# A nanobody against a bacterial HPt domain

How can flexible loops hold a largely helical surface where greasy side chains lie among polar and charged ones? Burying the greasy groups is rewarding, but every polar group stripped of water needs a new partner. That was the problem posed by an HPt domain-containing protein from a Spirochaetales bacterium.

The target: MHAVEEHHRFDKLIRKYYCDQQMIRELLKILVRDLPNSLHELEAGLMETNVAKVRKAAHSLANISGTVLESEILDLARKVEYACASQNLKEAELYLPPLRERVSELCVDAGKFLQVS

The starting nanobody: QVQLVETGGGLVQAGGSLRLSCAASGRLFKLMDIAWFRQAPGTEREFVALINVGGIEKYADSVKGRFVISRDNDKNMAYLQMNSLKSEDTAIYYCGAEWFSGGVLSKDEDDFDYWGQGTQVTVSS

Predicted starting complex, target first:
């Protein structure tokens, strides 16, 4: 039952949930679906100059990322959220490139985990 | 994939009680903050009560002392015990869920990612 996949990225998550493989798989499946969707909504909000849409997307990104212990994505998403509170979309936009890169990397790693676990 | 279903609504006389249930699908319920909102005809959806992953509760002033929110993570259920019901409590009650981030408890409906379809509570005089 504990043929543990040695993924450095998800080791803390596995320990947090006591190696509950079904929970980890369900969580990562939602992450792979929902993180790109939230990022897309954030990008769309920036294109539309829609502060509320950007803030809502950033809030969702932050919450999902925190749940899976992805502190860098969490921090970036919180910065976008806080920039929206001050109506500063120029600042929010600065965080988009690193957010895009980190979300992509996470989704690739999660996909690999889901294939072998 | 997180689906929420509310049950327990109905018709009740003023001063009476009802218990609403929110059943969640899947194993991820315990990772989510759960809230109840309500909406009367012609109004915006308003916050009623919230319980976070750690069991911390928040209530709207209008229901404080009368309503009790709780959760059972083993059964993937959240509950709203509504006591001393008043006619102004008449509304459709919605269960909402959002991922727990360890941050600020939200009373803003826009922050919740998943919603049930609602259950009607009608309080008669």
């Amino acid at each position: 039952m504990h043929a543990v996949e040695e993924h450095h990225r998800f080791d803390k998550l596995i320990r947090k949930y006591y190696c509950d493989q079904q929970m980890i798989r369900e969580l990562l499946k939602i992450l792979v679906r929902d993180l790109p969707n939230s990022l897309h909504e954030l990008e769309a909000g920036l294109m539309e100059t829609n502060v509320a849409k950007v803030r809502k997307a950033a809030h969702s990104l932050a919450n999902i990322s925190g749940t899976v212990l992805e502190s860098e994505i969490l921090d970036l998403a919180r910065k976008v959220e806080y920039a929206c509170a001050s109506q500063n979309l120029k600042e929010a936009e600065l965080y988009l490139p690193p957010l895009r890169e980190r979300v992509s990397e996470l989704c690739v790693d999660a996909g690999k985990f889901l294939q072998v676990s | 994939q997180v689906q929420l279903v509310e049950t327990g609504g109905g018709l009740v006389q003023a001063g009476g009680s009802l218990r609403l249930s929110c059943a969640a699908s899947g194993r991820l319920f315990k990772l989510m903050d759960i809230a109840w909102f309500r909406q009367a005809p012609g109004t915006e959806r308003e916050f009623v009560a919230l319980i976070n992953v750690g069991g911390i509760e928040k209530y709207a002033d209008s229901v404080k002392g009368r309503f009790v929110i709780s959760r059972d993570n083993d059964k993937n259920m959240a509950y709203l015990q509504m006591n001393s019901l008043k006619s102004e409590d008449t509304a459709i009650y919605y269960c909402g869920a959002e991922w727990f981030s360890g941050g600020v408890l939200s009373k803003d409906e826009d922050d919740f990612d998943y919603w049930g379809q609602g259950t009607q509570v009608t309080v008669s005089s």

Every structure and change in binding described here was computed, and none was measured. Numbering runs sequentially along each chain, without an antibody scheme. Each candidate carried swaps in the nanobody and was compared with the template, the best design up to that point.

## CDR1 and position 110 of CDR3

We began with D110E in CDR3. The starting nanobody had no reliable placement on the target, so Asp110 had no known partner. The swap was predicted to be neutral. Lengthening the acid left the placement just as uncertain.

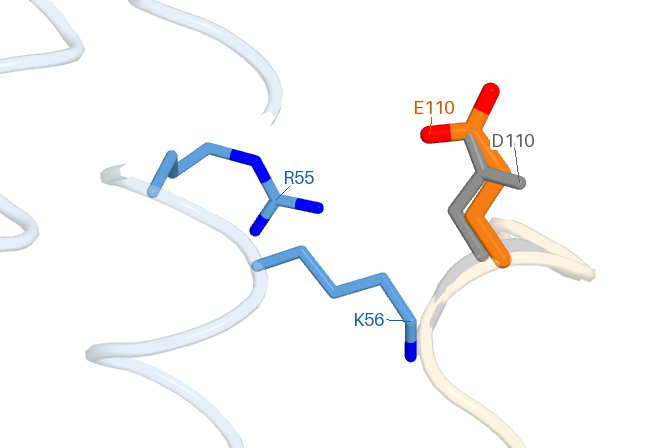
D110E beside target Arg55 and Lys56, with the old side chain gray, the new one orange and the target blue. Here and below, any dashes link polar atoms that lie close in one sampled model; the text goes by what most predictions agree on, which may be fewer bonds.

K30D reversed a charge in CDR1, where Lys30 likewise had no assignable contacts. This candidate was predicted to bind worse. An acid may have been unwelcome there, but without a settled complex no contact could explain it.

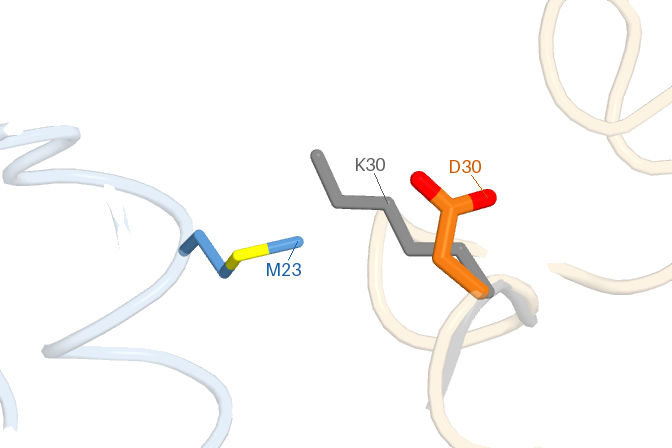
K30D with target Met23.

R27A/L28W/L31D replaced three CDR1 residues whose partners were also unknown. Predicted affinity fell. The model remained uncertain, and the three swaps could not be judged separately.

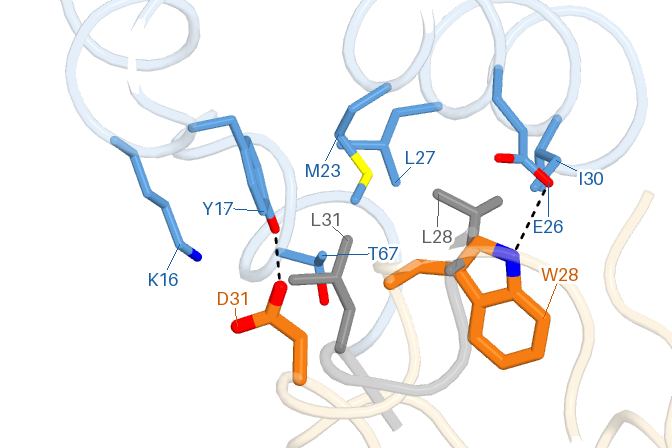
L28W and L31D with target Tyr17, Met23, Glu26 and Leu27.

R27N alone exchanged the still unplaced Arg27 for a small amide. It was computed to make little difference, and no dependable binding geometry emerged.

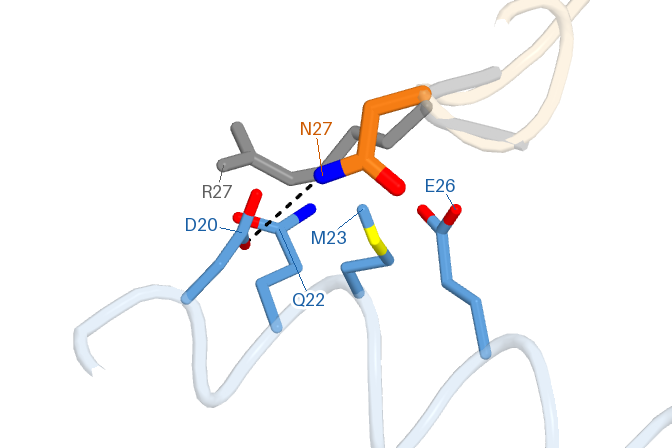
R27N with target Asp20, Gln22, Met23 and Glu26.

## CDR3 along the target's helices

W99F/D108R/Y114I changed three CDR3 residues, none with established contacts. The combination was predicted to be beneficial and became the template, now with a credible placement. Phe99 nestled against target Leu27, Ile30, Asn63 and Thr67, and made a backbone hydrogen bond to Asn63. Arg108 lay against target Arg55 despite their like charges, while Ile114 found no lasting partner. A phenyl ring plausibly suited that partly greasy patch, but the credit belonged to the trio.

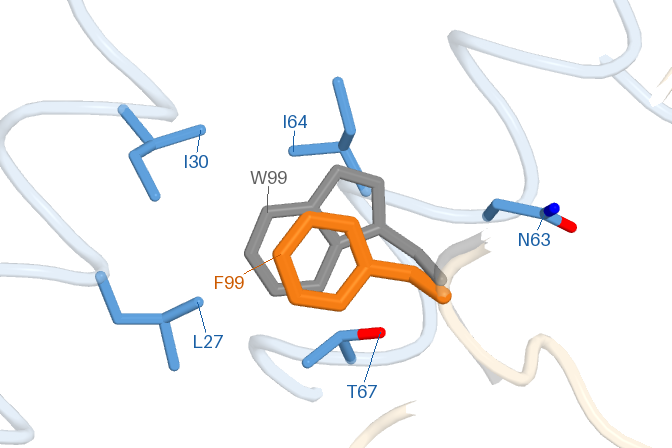
W99F with target Leu27, Ile30, Asn63 and Thr67.

D111H removed an acid that formed a salt bridge with target Arg55 and rested on target His59. It was inferior by the score. The placement became uncertain again, perhaps because a mostly neutral histidine could not supply the anchoring charge.

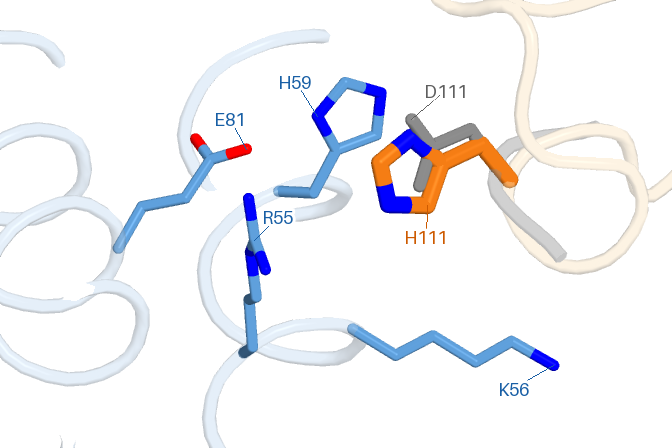
D111H with target Arg55, Lys56, His59 and Glu81.

F100G deleted the ring of Phe100, whose contact was a backbone hydrogen bond to target Thr67. The candidate was predicted to bind better and was carried forward. Gly100 only grazed Thr67, and binder Arg27 lost a hydrogen bond to target Gln22, so the contacts did not explain the gain. Glycine may have let the loop bend more comfortably.

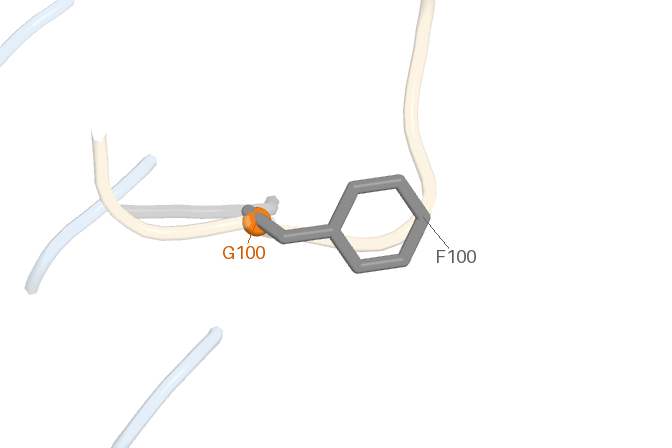
F100G, with no target residue close enough to be drawn.

D111T put a small, uncharged side chain in place of the aspartate that engaged target Arg55 and His59. This was computed to be unfavorable. Thr111 still leaned on His59, but the salt bridge vanished, as did one between binder Asp110 and target Arg55. Packing alone apparently could not replace the charge.

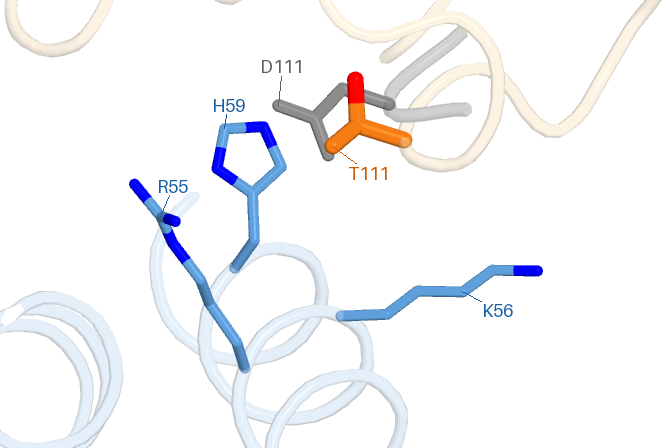
D111T with target Arg55, Lys56 and His59.

F99W/V104D/I114Y restored two original aromatics and added an acid. Phe99 had occupied the patch around target Leu27, Val104 had brushed target Arg78 and Tyr82, and Ile114 had held nothing consistently. The result was predicted to be deleterious. Trp99 kept similar contacts, trading target Thr67 for Ile64. Asp104 had no stable partner, and Tyr114 skimmed target Ile30, Arg33 and Asp34. The larger ring or the unpaired acid could have been responsible.

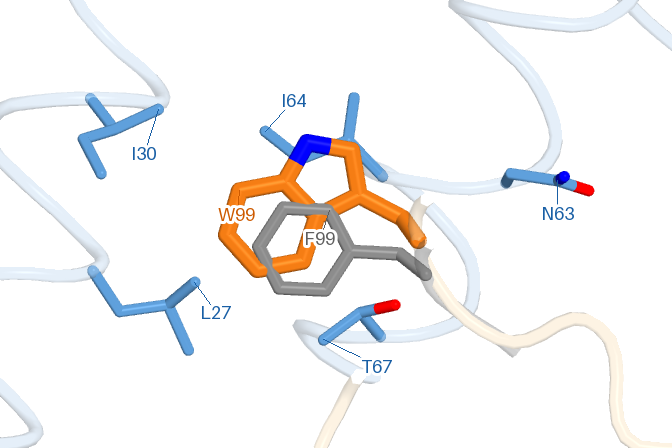
F99W with target Leu27, Ile30, Asn63, Ile64 and Thr67.

## CDR1 and the middle of CDR3

L28I/K30R/L31I made conservative swaps in CDR1. Leu28 had lain against target Met23, Glu26 and Leu27, Lys30 against Met23, and Leu31 against Tyr17, Leu27 and Thr67. Predicted affinity dropped. Ile28 exchanged target Met23 for Ile30, and Ile31 lost Thr67, although Arg30 gained a salt bridge to target Asp20. Isoleucine branches closer to the backbone than leucine and may have fitted less well, but no swap was isolated.

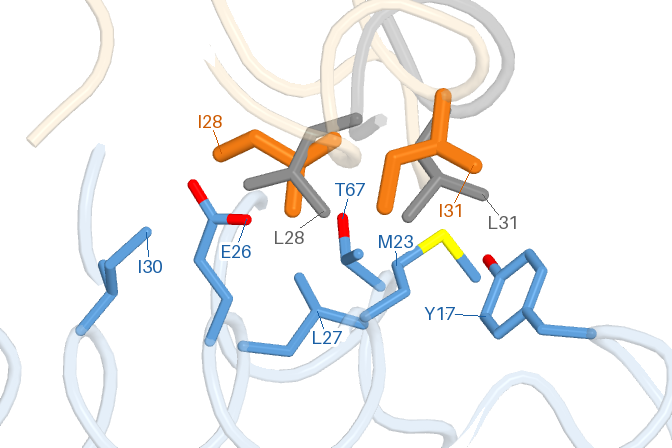
L28I and L31I with target Tyr17, Met23, Leu27, Ile30 and Thr67.

S101G removed a serine that packed against target Asn63 and hydrogen-bonded to it and to Arg78. It proved superior by the score and became the template. Gly101 made a backbone hydrogen bond to target Thr67, binder Gly102 added one to Asn63, and binder Arg27 regained its bond to Gln22. Losing the side chain probably let the main chain settle against the helix.

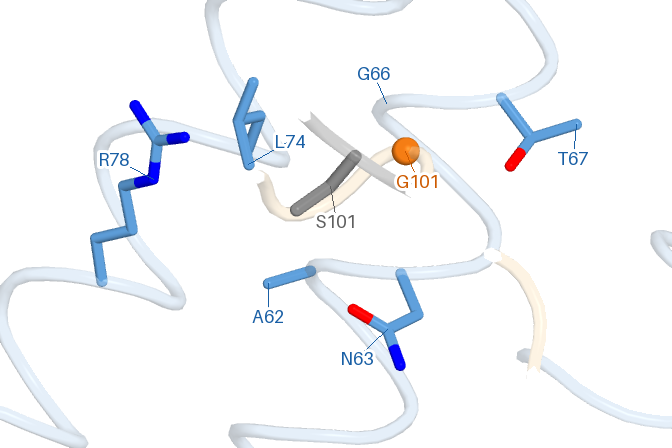
S101G with target Asn63, Gly66, Thr67 and Arg78.

Next came G102N/S106R/D113S. Gly102 had bonded through its backbone to target Asn63 and Arg78, Ser106 had just reached His59, and Asp113 had paired with Lys56. This candidate was predicted to bind worse. Asn102 hydrogen-bonded to target His59, Arg78 and Glu81, and Arg106 formed a salt bridge with Glu81 while approaching the positive Arg55. However, Ser113 had no steady partner, binder Glu98 lost its bond to target His59, and positions 99 and 102 lost their backbone bonds to Asn63. The new contacts seemingly did not repay those losses.

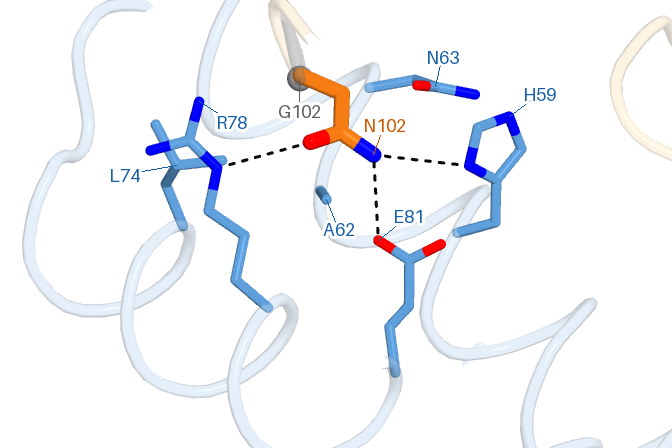
G102N with target His59, Asn63, Arg78 and Glu81.

L31K introduced a charge where leucine touched target Tyr17, Leu27 and Thr67. The swap was computed to be unfavorable. Lys31 kept Tyr17 and Thr67 but traded Leu27 for Met23, and formed no salt bridge. This largely greasy spot probably offered little compensation for taking an amine out of water.

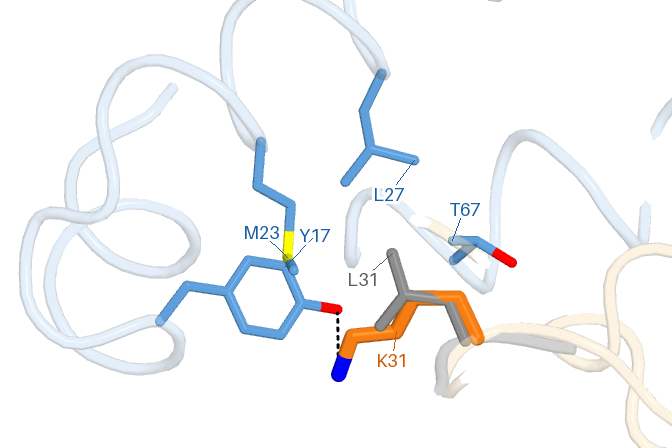
L31K with target Tyr17, Met23, Leu27 and Thr67.

## CDR3 and the edge of the site

D111G stripped away the side chain that bridged to target Arg55 and both packed and hydrogen-bonded with His59. Predicted affinity fell. Gly111 scarcely met His59, and binder Asp113 lost its bridge to target Lys56. As with histidine and threonine, the missing carboxylate was the likeliest cause.

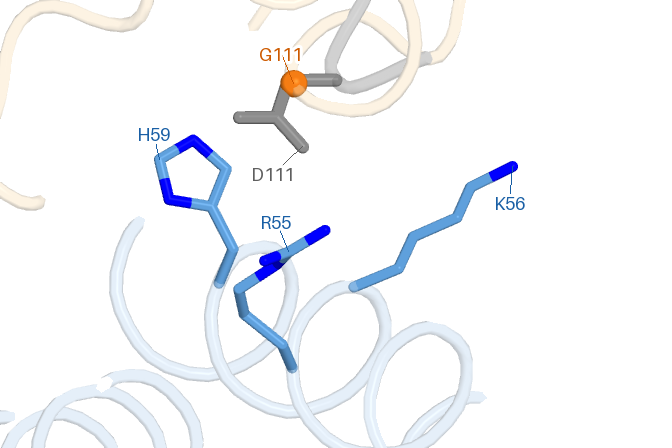
D111G with target Arg55, Lys56 and His59.

V104R/L105P/I114Y altered three loosely engaged residues: Val104 now grazed target His59, and the other two had no persistent contact. Predicted affinity rose, making this the template. Arg104 packed against target Arg78, Pro105 remained without a partner, and Tyr114 brushed target Ile30 and Arg33. Binder Asp113 lost its bridge to target Lys56, which was evidently dispensable here. Added packing or a loop stiffened by proline might have helped, though their shares were unresolved.

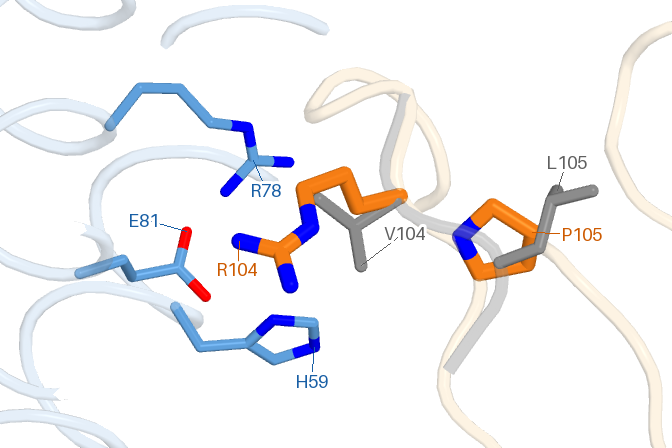
V104R and L105P with target His59, Arg78 and Glu81.

G100L added a branched side chain where glycine lightly touched target Thr67. It was predicted to be strongly deleterious. Leu100 made no more contact than glycine had. Despite some gains in CDR1, binder Leu31 lost target Thr67, Glu98 lost its packing on His59, and Gly102 lost its backbone bond to Asn63. Together with the phenylalanine result, this suggested that bulk here disturbed the loop's fit.

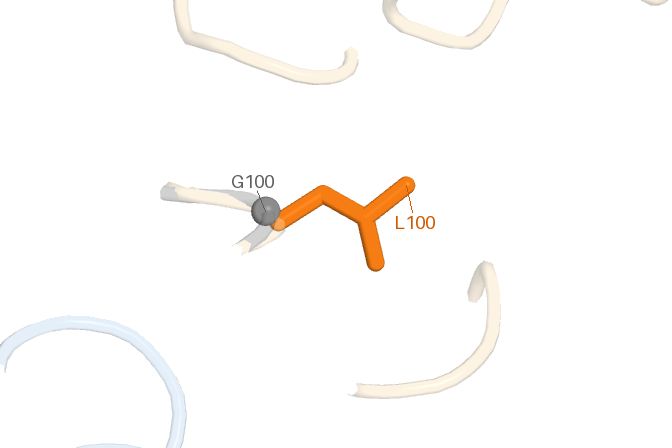
G100L, with no target residue near enough to be shown.

D110I made a greasy residue of an aspartate that by now only skirted target Arg55 and Lys56. The swap was predicted to be neutral, and the template stayed. Ile110 rested on Lys56, while binder Glu98 lost its packing on target His59. Since glutamate had also changed little, this position appeared tolerant.

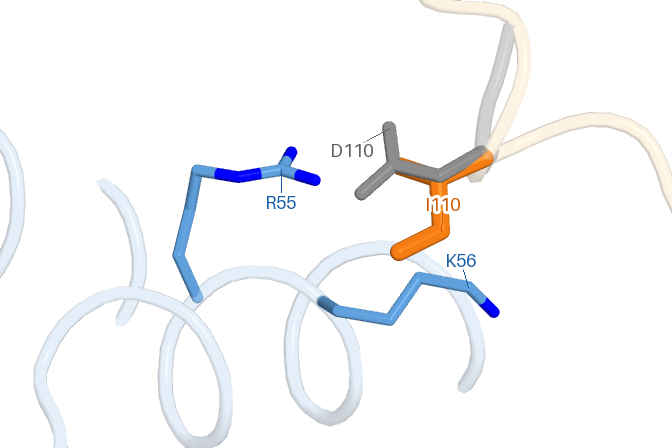
D110I with target Arg55 and Lys56.

## The interface as a whole

The best design came from V104R/L105P/I114Y. Relative to the start it carried W99F/F100G/S101G/V104R/L105P/D108R, with Tyr114 restored. It had a confidently modelled interface and was predicted to bind far better than the starting nanobody.

Its sequence: QVQLVETGGGLVQAGGSLRLSCAASGRLFKLMDIAWFRQAPGTEREFVALINVGGIEKYADSVKGRFVISRDNDKNMAYLQMNSLKSEDTAIYYCGAEFGGGGRPSKREDDFDYWGQGTQVTVSS

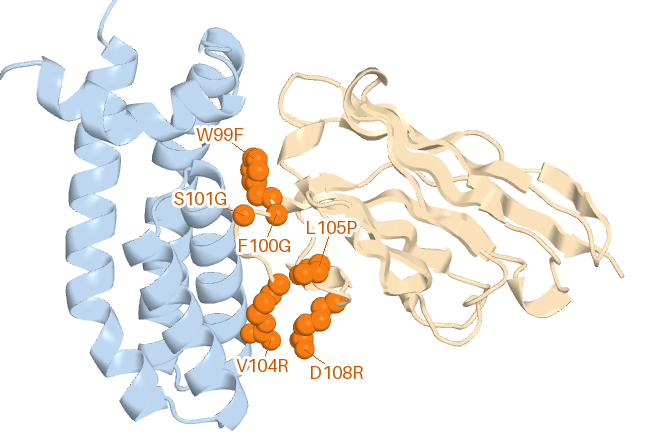
The final complex, with the target pale blue, the binder pale orange and side chains that differ from the start as orange spheres.

What did this target want? The predictions favored hydrophobic side chains around its Tyr17, Leu27 and Ile30, supplied by binder Leu28, Leu31 and Phe99, although only position 31 was tested alone. Beside them, binder Arg27 engaged target Asp20 and Gln22, and binder Lys30 lay on Met23.

In CDR3 they favored glycines at 100 and 101, in a stretch whose backbone bonded to target Asn63, Thr67 and Arg78. Binder Glu98 hydrogen-bonded to target His59 and Asn63, and Asp111, paired with target Arg55, was preferred over every replacement tried. Binder Arg104 and Arg108 packed against target arginines, but both arrived with other swaps, so they did not show that like charges help.

The predictions argued against bulk at binder position 100, lysine at 31, aspartate at 30 and loss of the acid at 111. They also suggested caution about adding side-chain contacts at the expense of the backbone bonds to target Asn63.